The target is small ribosomal subunit protein uS15.

Target sequence: MTMTKAKKKEVIEKVSAGPNDTGSSSSQVALLTERIQYLSKHLTNNPKDNSSKRGLSLLISKRKSLLSYLERTNKEEYQKLIKQLGLRK

Starting binder sequence: SEEEAAKEAFKRFYDSIVVLPPADEAERDAEEFLRRLEGVDLLREAFEYFRSIIELLRRLTRDDRRRSEIVERAYRRLLERYEESEEERRRRGQ

This is the structural model for those sequences.
Amino acid sequence: MTMTKAKKKEVIEKVSAGPNDTGSSSSQVALLTERIQYLSKHLTNNPKDNSSKRGLSLLISKRKSLLSYLERTNKEEYQKLIKQLGLRK
Amino acid sequence: SEEEAAKEAFKRFYDSIVVLPPADEAERDAEEFLRRLEGVDLLREAFEYFRSIIELLRRLTRDDRRRSEIVERAYRRLLERYEESEEERRRRGQ
């Protein structure tokens, strides 16, 4: 399922780092997390959907790259984002 | 049912790997899944369901030692439980 424009805006606003947020890393991580959660639920009900499995793998890899970049370049924002998305535990 | 309880525990384990929660949560959820799985007479359809998704988890966790170990343990135990279930059925004449 494709995320609506309204949902995308809501997700982005939730994690916005502020007015000078080139913010694409934090916003992209948040959007990827939403898409990953959707595909994750889809796959538990459709475990033979290999196209969705490949899509999920791609999204997780992209999120990992962005998180590594963010951790390297803005540790404070990385820590805030991890907490906001429930990934810190 | 025992199978349904195992599927619910499996869903929590799966989510704990995919959403990137702390490894301690993933280990806890994997242990609960495996505990529930011990009580399941594991038929081919259910086994293939778990195996297909755990194989995905194995690929997703290759770069994370702690999570990879958790997932590999679950995979190995799943294979063993299926073999045990088949043997148990054979001894009962089923």

All structures here were computed, not measured, so every effect on binding is a prediction.

## Trial 1: Y14F+L20G+P21V

Y14F+L20G+P21V, in the binder's first helix and the following loop, gave a large predicted gain over the starting design. F14 still lay against target S40 and T44, without the tyrosine's hydrogen bond to the S40 backbone. Where L20 had only grazed target L87, G20 formed a backbone-to-backbone hydrogen bond with target R88, while position 21 stayed peripheral. Binder K11 also gained a hydrogen bond to target N45, and binder S52 lost its bonds to target P47 and K53.

A more flexible loop may have let the backbones meet, but this trial could not apportion the credit. All three substitutions were carried forward as the current lead.

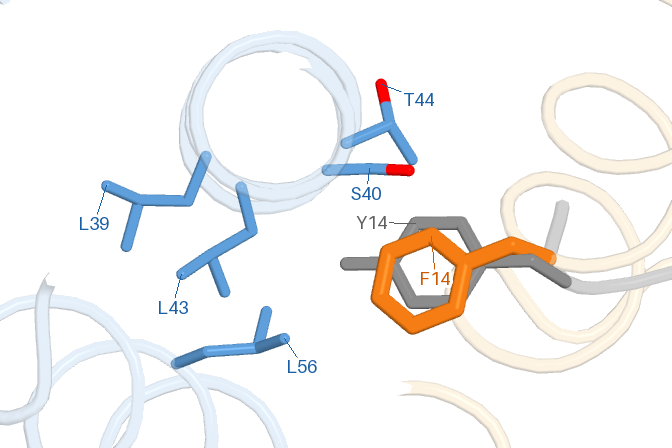
Y14F beside target S40, L43 and T44, with the old side chain in gray, the new one in orange and target residues in blue. Throughout, dashed lines are the polar contacts of just the one model drawn; the text counts only contacts that most of the models share.

## Trial 2: K11H

K11H, in helix 1, was predicted to weaken binding sharply. Histidine kept the contact with target T44 but lost the hydrogen bond to N45. Its short, rigid side chain probably could not place a donor where lysine's amine had reached.

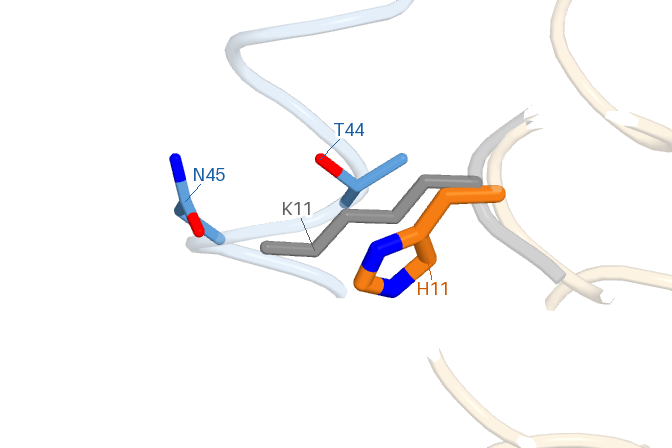
K11H with target T44 and N45.

## Trial 3: V19Y

With V19Y, at the end of helix 1, predicted binding was essentially unchanged. Tyrosine preserved valine's contact with target Q37 and its backbone hydrogen bond to R63. It also reached target T33, L85 and L87, bonding to the L85 backbone. There was room for a ring, but the cost of ordering it may have offset the added contacts. V19 was retained.

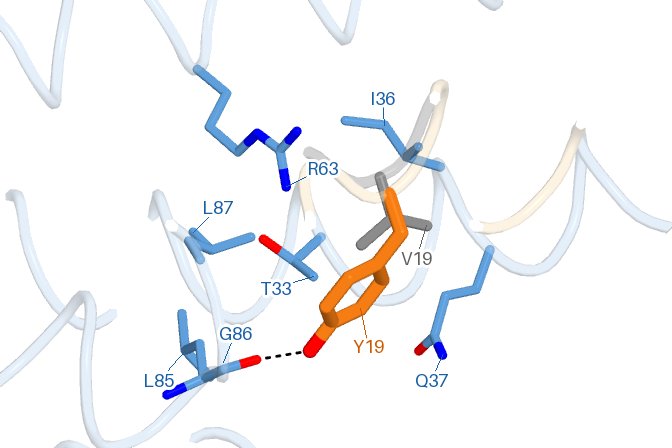
V19Y among target T33, Q37, R63, L85 and L87.

## Trial 4: K11N

The helix 1 substitution K11N produced a large predicted loss. Like histidine, asparagine touched target T44 without bonding to N45, which again suggested that lysine's reach mattered. Binder V18 also shifted from target L56 toward I36 and I60, gaining a backbone hydrogen bond to R63.

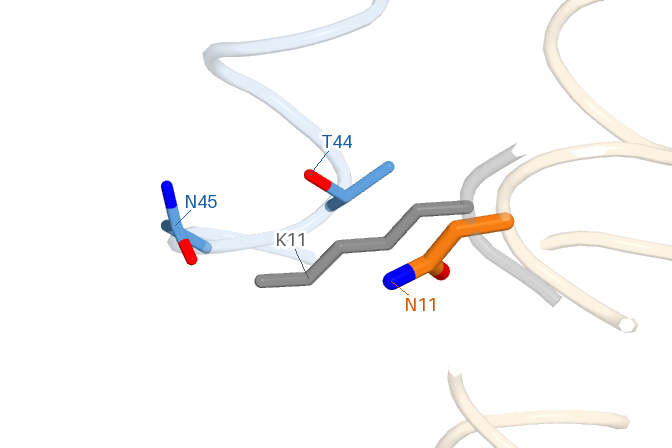
K11N next to target T44 and N45.

## Trial 5: V18I+V19I+R67L

The variant V18I+V19I+R67L, altered in helices 1 and 4, was predicted to bind worse than the current lead. I18 added contact with target I60 and a backbone hydrogen bond to R63, and I19 added target I36. L67 stayed against target R88 while removing a positive charge from beside it. These changes looked harmless or helpful, so the contacts did not explain the loss.

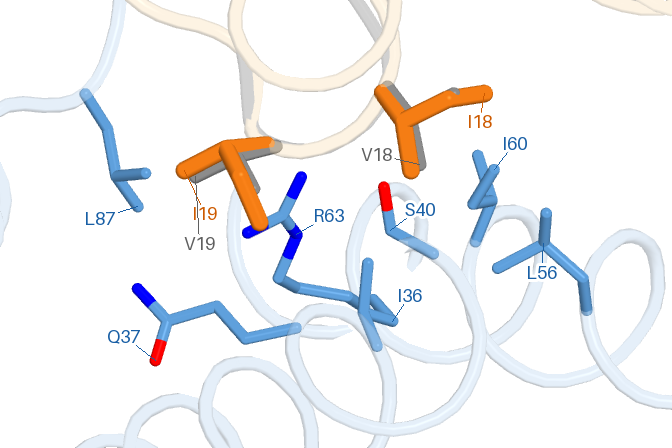
V18I and V19I facing target I36, Q37, L56, I60 and R63.

## Trial 6: R67Y

R67Y, in helix 4, was predicted to strengthen binding. The binder's arginine had rested against target R88, bringing like charges together. Tyrosine kept the contact without the charge, probably relieving repulsion while offering a flat face suited to a guanidinium group. Y67 became part of the current lead.

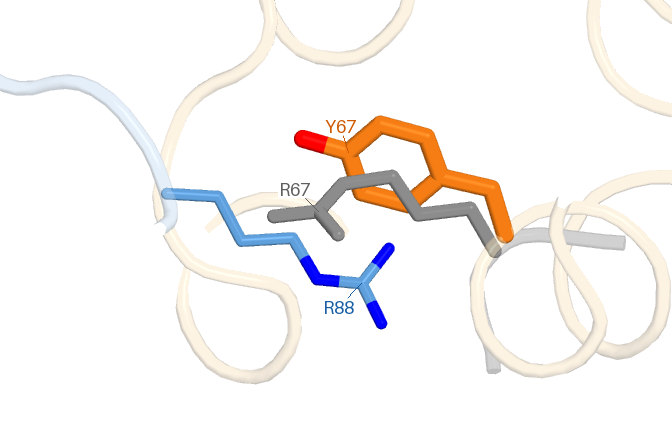
R67Y alongside target R88.

## Trial 7: D64A

D64A, in the loop before helix 4, was predicted to destabilize the complex. Aspartate had formed a salt bridge with target R88, which alanine hardly reached. Together with the previous trial, this suggested that R88 was sensitive to the surrounding charge and favored an acidic partner here.

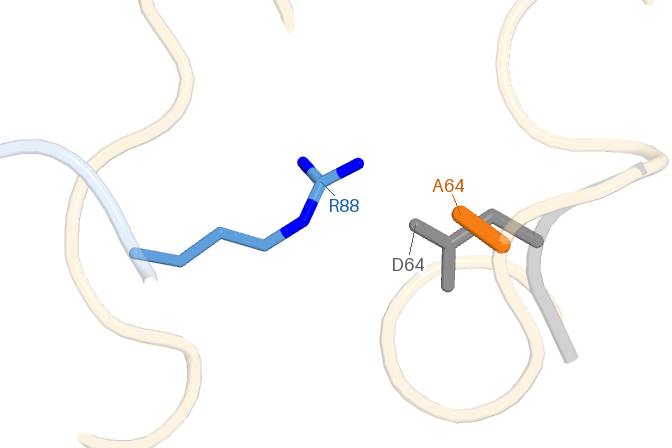
D64A near target R88.

## Trial 8: F14H+I53Y+L60T

Combining F14H+I53Y+L60T across helices 1 and 3 led to a large predicted loss. H14 hydrogen-bonded to target S40 but gave up L43, and T60 kept target I60 but lost S57. Y53 spread beyond target P47 to L43, T44 and K53, bonding to the L43 backbone. Nearby, binder Y49 lost its packing against target T44, and binder L56 left target K53.

The new polar contacts, including a salt bridge from binder D15 to target K41, apparently did not repay the disturbed nonpolar packing. No single substitution could be blamed.

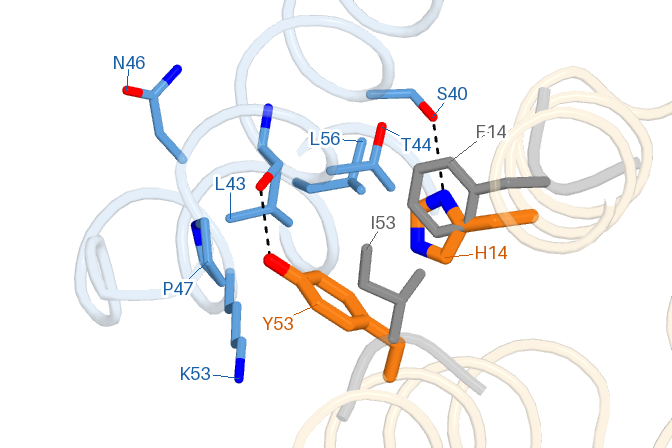
I53Y and F14H with target S40, L43, T44, P47 and K53.

## Trial 9: G20L

G20L, which restored the starting residue in the loop after helix 1, was predicted to weaken binding greatly. Leucine leaned on target R63, and the backbone hydrogen bond with R88 disappeared. Binder D15 lost its bond to target S40, and binder V18 moved from target L56 toward I36 and I60. This isolated one substitution from trial 1 and showed that glycine mattered, perhaps because a bulky side chain here displaced the adjoining helix.

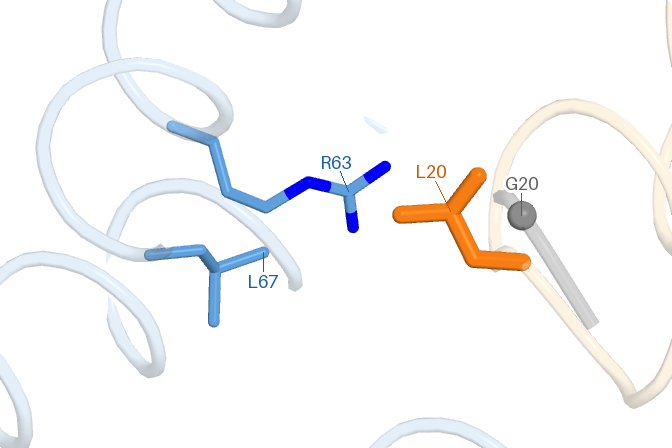
G20L with target R63 and L67.

## Trial 10: K11L+I53Y+D64S

With K11L+I53Y+D64S, spanning helix 1, helix 3 and the loop beyond it, the design was predicted to bind far worse. It could not be placed reliably on the target, so its contacts were unknown. The substitutions removed the groups that had bonded to target N45 and R88, a plausible cause given the earlier single changes, though Y53 may also have contributed.

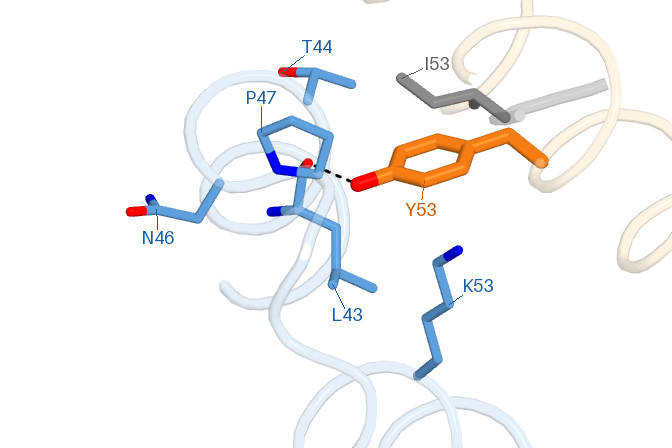
I53Y drawn with target L43, T44, P47 and K53.

## Trial 11: V21L

V21L, in the loop after helix 1, made no appreciable difference to predicted binding. Valine had skimmed target G86, L87 and R88, and leucine likewise only brushed G86 and R88. Neither side chain seemed buried enough to matter, and the current lead kept V21.

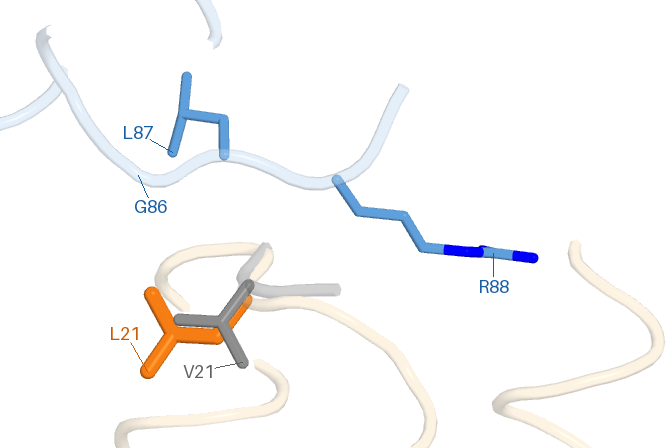
V21L beside target G86, L87 and R88.

## Trial 12: V18L

A large predicted loss followed from V18L in helix 1. Leucine held on to target L56 and added contact with S40 and a backbone hydrogen bond to R63, but binder D15 lost its hydrogen bond to target S40. The longer side chain may have crowded a site that valine already fitted closely.

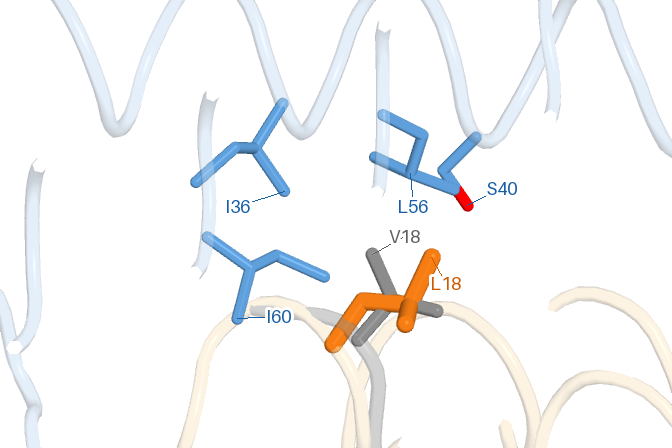
V18L among target I36, S40, L56 and I60.

## Trial 13: V18I+P22Y+L60V

V18I+P22Y+L60V, in helix 1, the following loop and helix 3, was predicted to destabilize the complex severely. In the current lead, V18 met target L56, L60 covered target S57 and I60, and P22 lay at the fringe of the target's G86–R88 loop. No dependable binding geometry emerged for the variant, so the loss could not be traced to a particular contact or substitution.

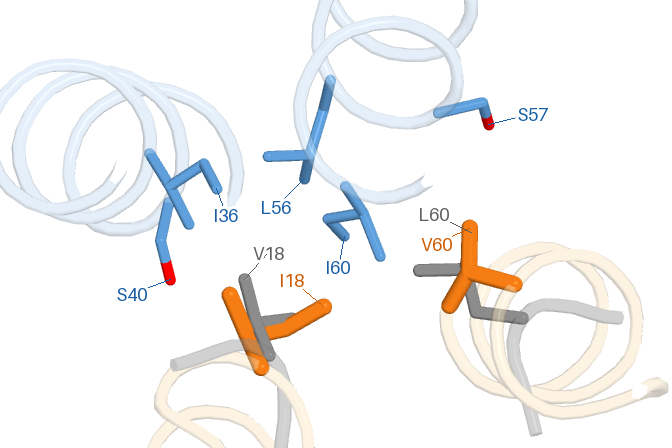
V18I and L60V drawn with target I36, L56, S57 and I60.

## Trial 14: G20L+A23E+D29Y

The design carrying G20L+A23E+D29Y, in helix 2 and the loop before it, was predicted to bind much worse. E23 turned alanine's glancing contact with target R88 into a salt bridge, while position 29 had no consistent target partner before or after. L20 again pressed on target R63, and binder V18 again slid off target L56 toward I36 and I60.

This time the backbone bond from position 20 to target R88 survived. If leucine was responsible here as in trial 9, the shared shift at V18 was a likelier explanation than loss of that bond alone.

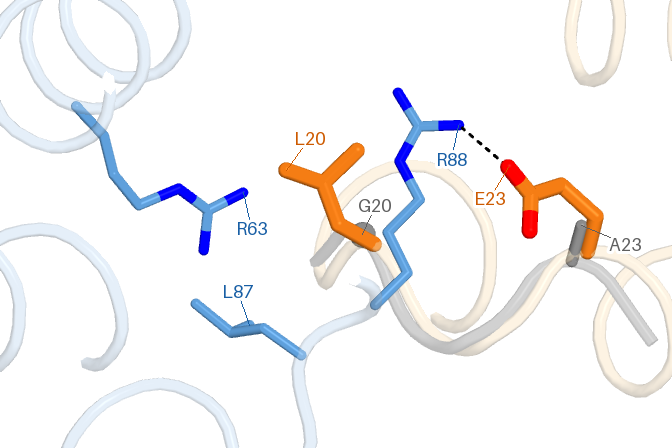
G20L and A23E near target R63, L87 and R88.

## Trial 15: V19Q

V19Q, at the end of helix 1, resulted in a predicted loss. Glutamine retained both the contact with target Q37 and the backbone hydrogen bond to R63, so the contacts offered no clear cause. Since tyrosine had been tolerated, the position may have depended more on nonpolar surface than on size.

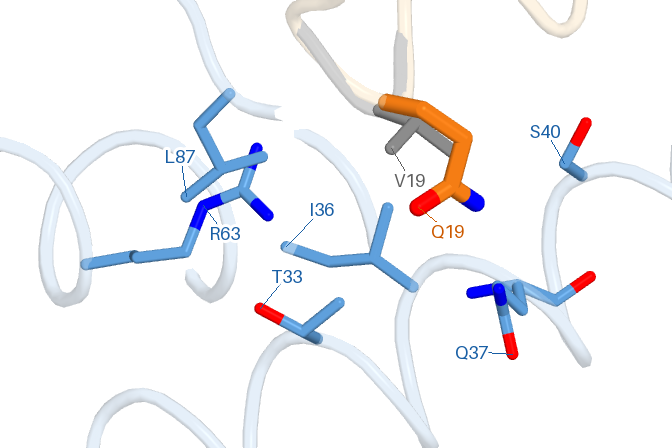
V19Q surrounded by target T33, I36, Q37 and R63.

## Trial 16: I53L

I53L, in helix 3, was predicted to stabilize the complex. Isoleucine had rested on target P47 alone, whereas leucine bridged T44 and P47, and binder V18 picked up contact with target S40. Moving the branch point farther from the backbone probably gave a closer fit to the end of this target helix without adding bulk. L53 was carried into the current lead.

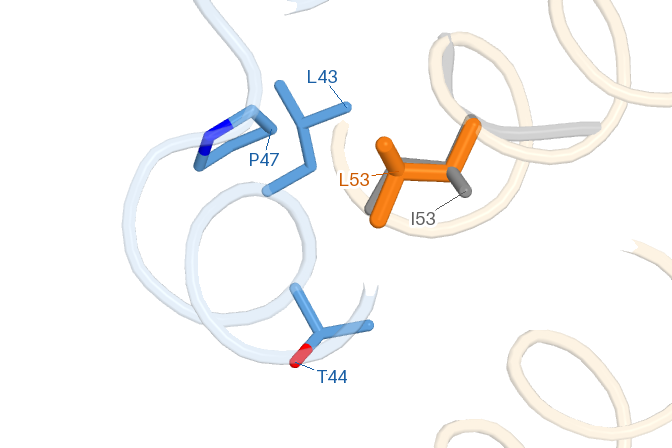
I53L against target L43, T44 and P47.

## Trial 17: A23Y

Predicted binding stayed about level with A23Y, at the start of helix 2. Tyrosine lay against target R88, which alanine had scarcely reached. That arginine was already engaged by binder G20, D64 and Y67, so another partner may have had little to add. A23 was kept.

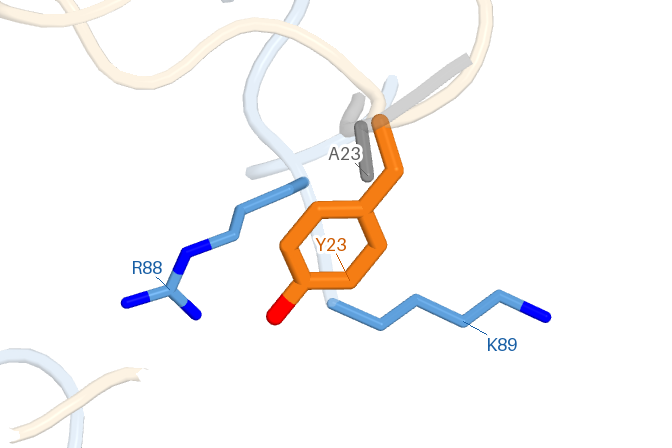
A23Y next to target R88 and K89.

## Trial 18: S52Y

The helix 3 variant S52Y was predicted to bind about as well as the current lead. Serine had made only fleeting contact with target P47 and K53. Tyrosine settled against target P47, K48 and K53 and hydrogen-bonded to N50 and K53. On such a polar surface, these bonds may simply have replaced bonds to water. The substitution was not carried forward.

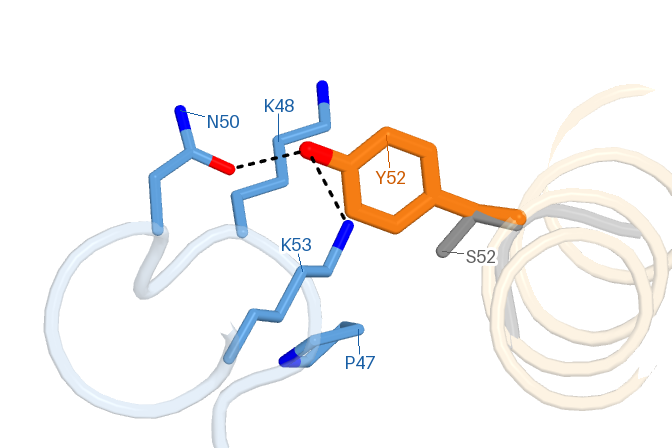
S52Y among target P47, K48, N50 and K53.

## The resulting design

The best design overall came from trial 16. It carried Y14F+L20G+P21V+I53L+R67Y and was predicted to bind far better than the starting design, with a confidently modeled interface.

Final binder sequence: SEEEAAKEAFKRFFDSIVVGVPADEAERDAEEFLRRLEGVDLLREAFEYFRSLIELLRRLTRDDRRYSEIVERAYRRLLERYEESEEERRRRGQ

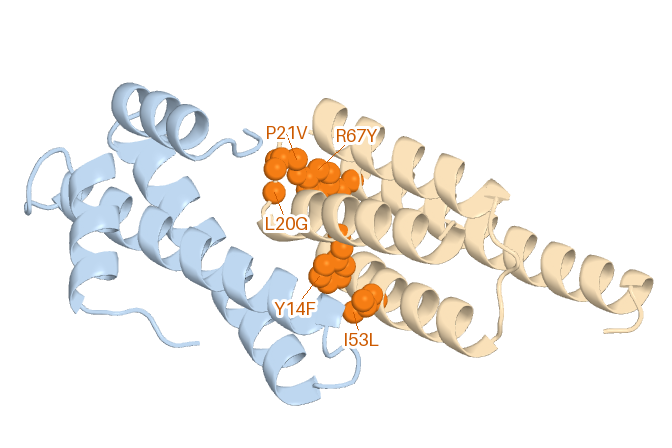
The whole final complex, with the target in pale blue, the binder in pale orange and the side chains that differ from the start as orange spheres.

## What uS15 wants from a binder

Along binder helix 1, the predictions favored close nonpolar packing supported by well-placed hydrogen bonds. F14 covered target S40, L43 and T44, a compact V18 fitted against target S40 and L56, and valine or tyrosine at position 19 met target Q37. The long K11 side chain reached target N45, while D15 bonded to target S40. On helix 3, Y49 and L53 shared target T44 and P47, with leucine preferred to isoleucine at 53. Binder L56 and L60 extended that surface across target K53, S57 and I60, although neither they nor D15 and Y49 were varied individually.

Around target R88, the predictions favored glycine at binder position 20 for a backbone pairing, an acidic residue at 64 for a salt bridge, and an uncharged aromatic ring at 67.

They disfavored shorter polar residues at binder position 11, leucine at 18 or 20, glutamine at 19, removal of the acid at 64, and a positive charge at 67. Tyrosine at 53 and smaller residues at 60 appeared only in combinations with large predicted losses, so the case against them was less certain. Larger side chains at 19, 21, 23 and 52 brought no predicted gain even where they added contacts, suggesting that fit and charge at the established sites mattered more than a wider footprint.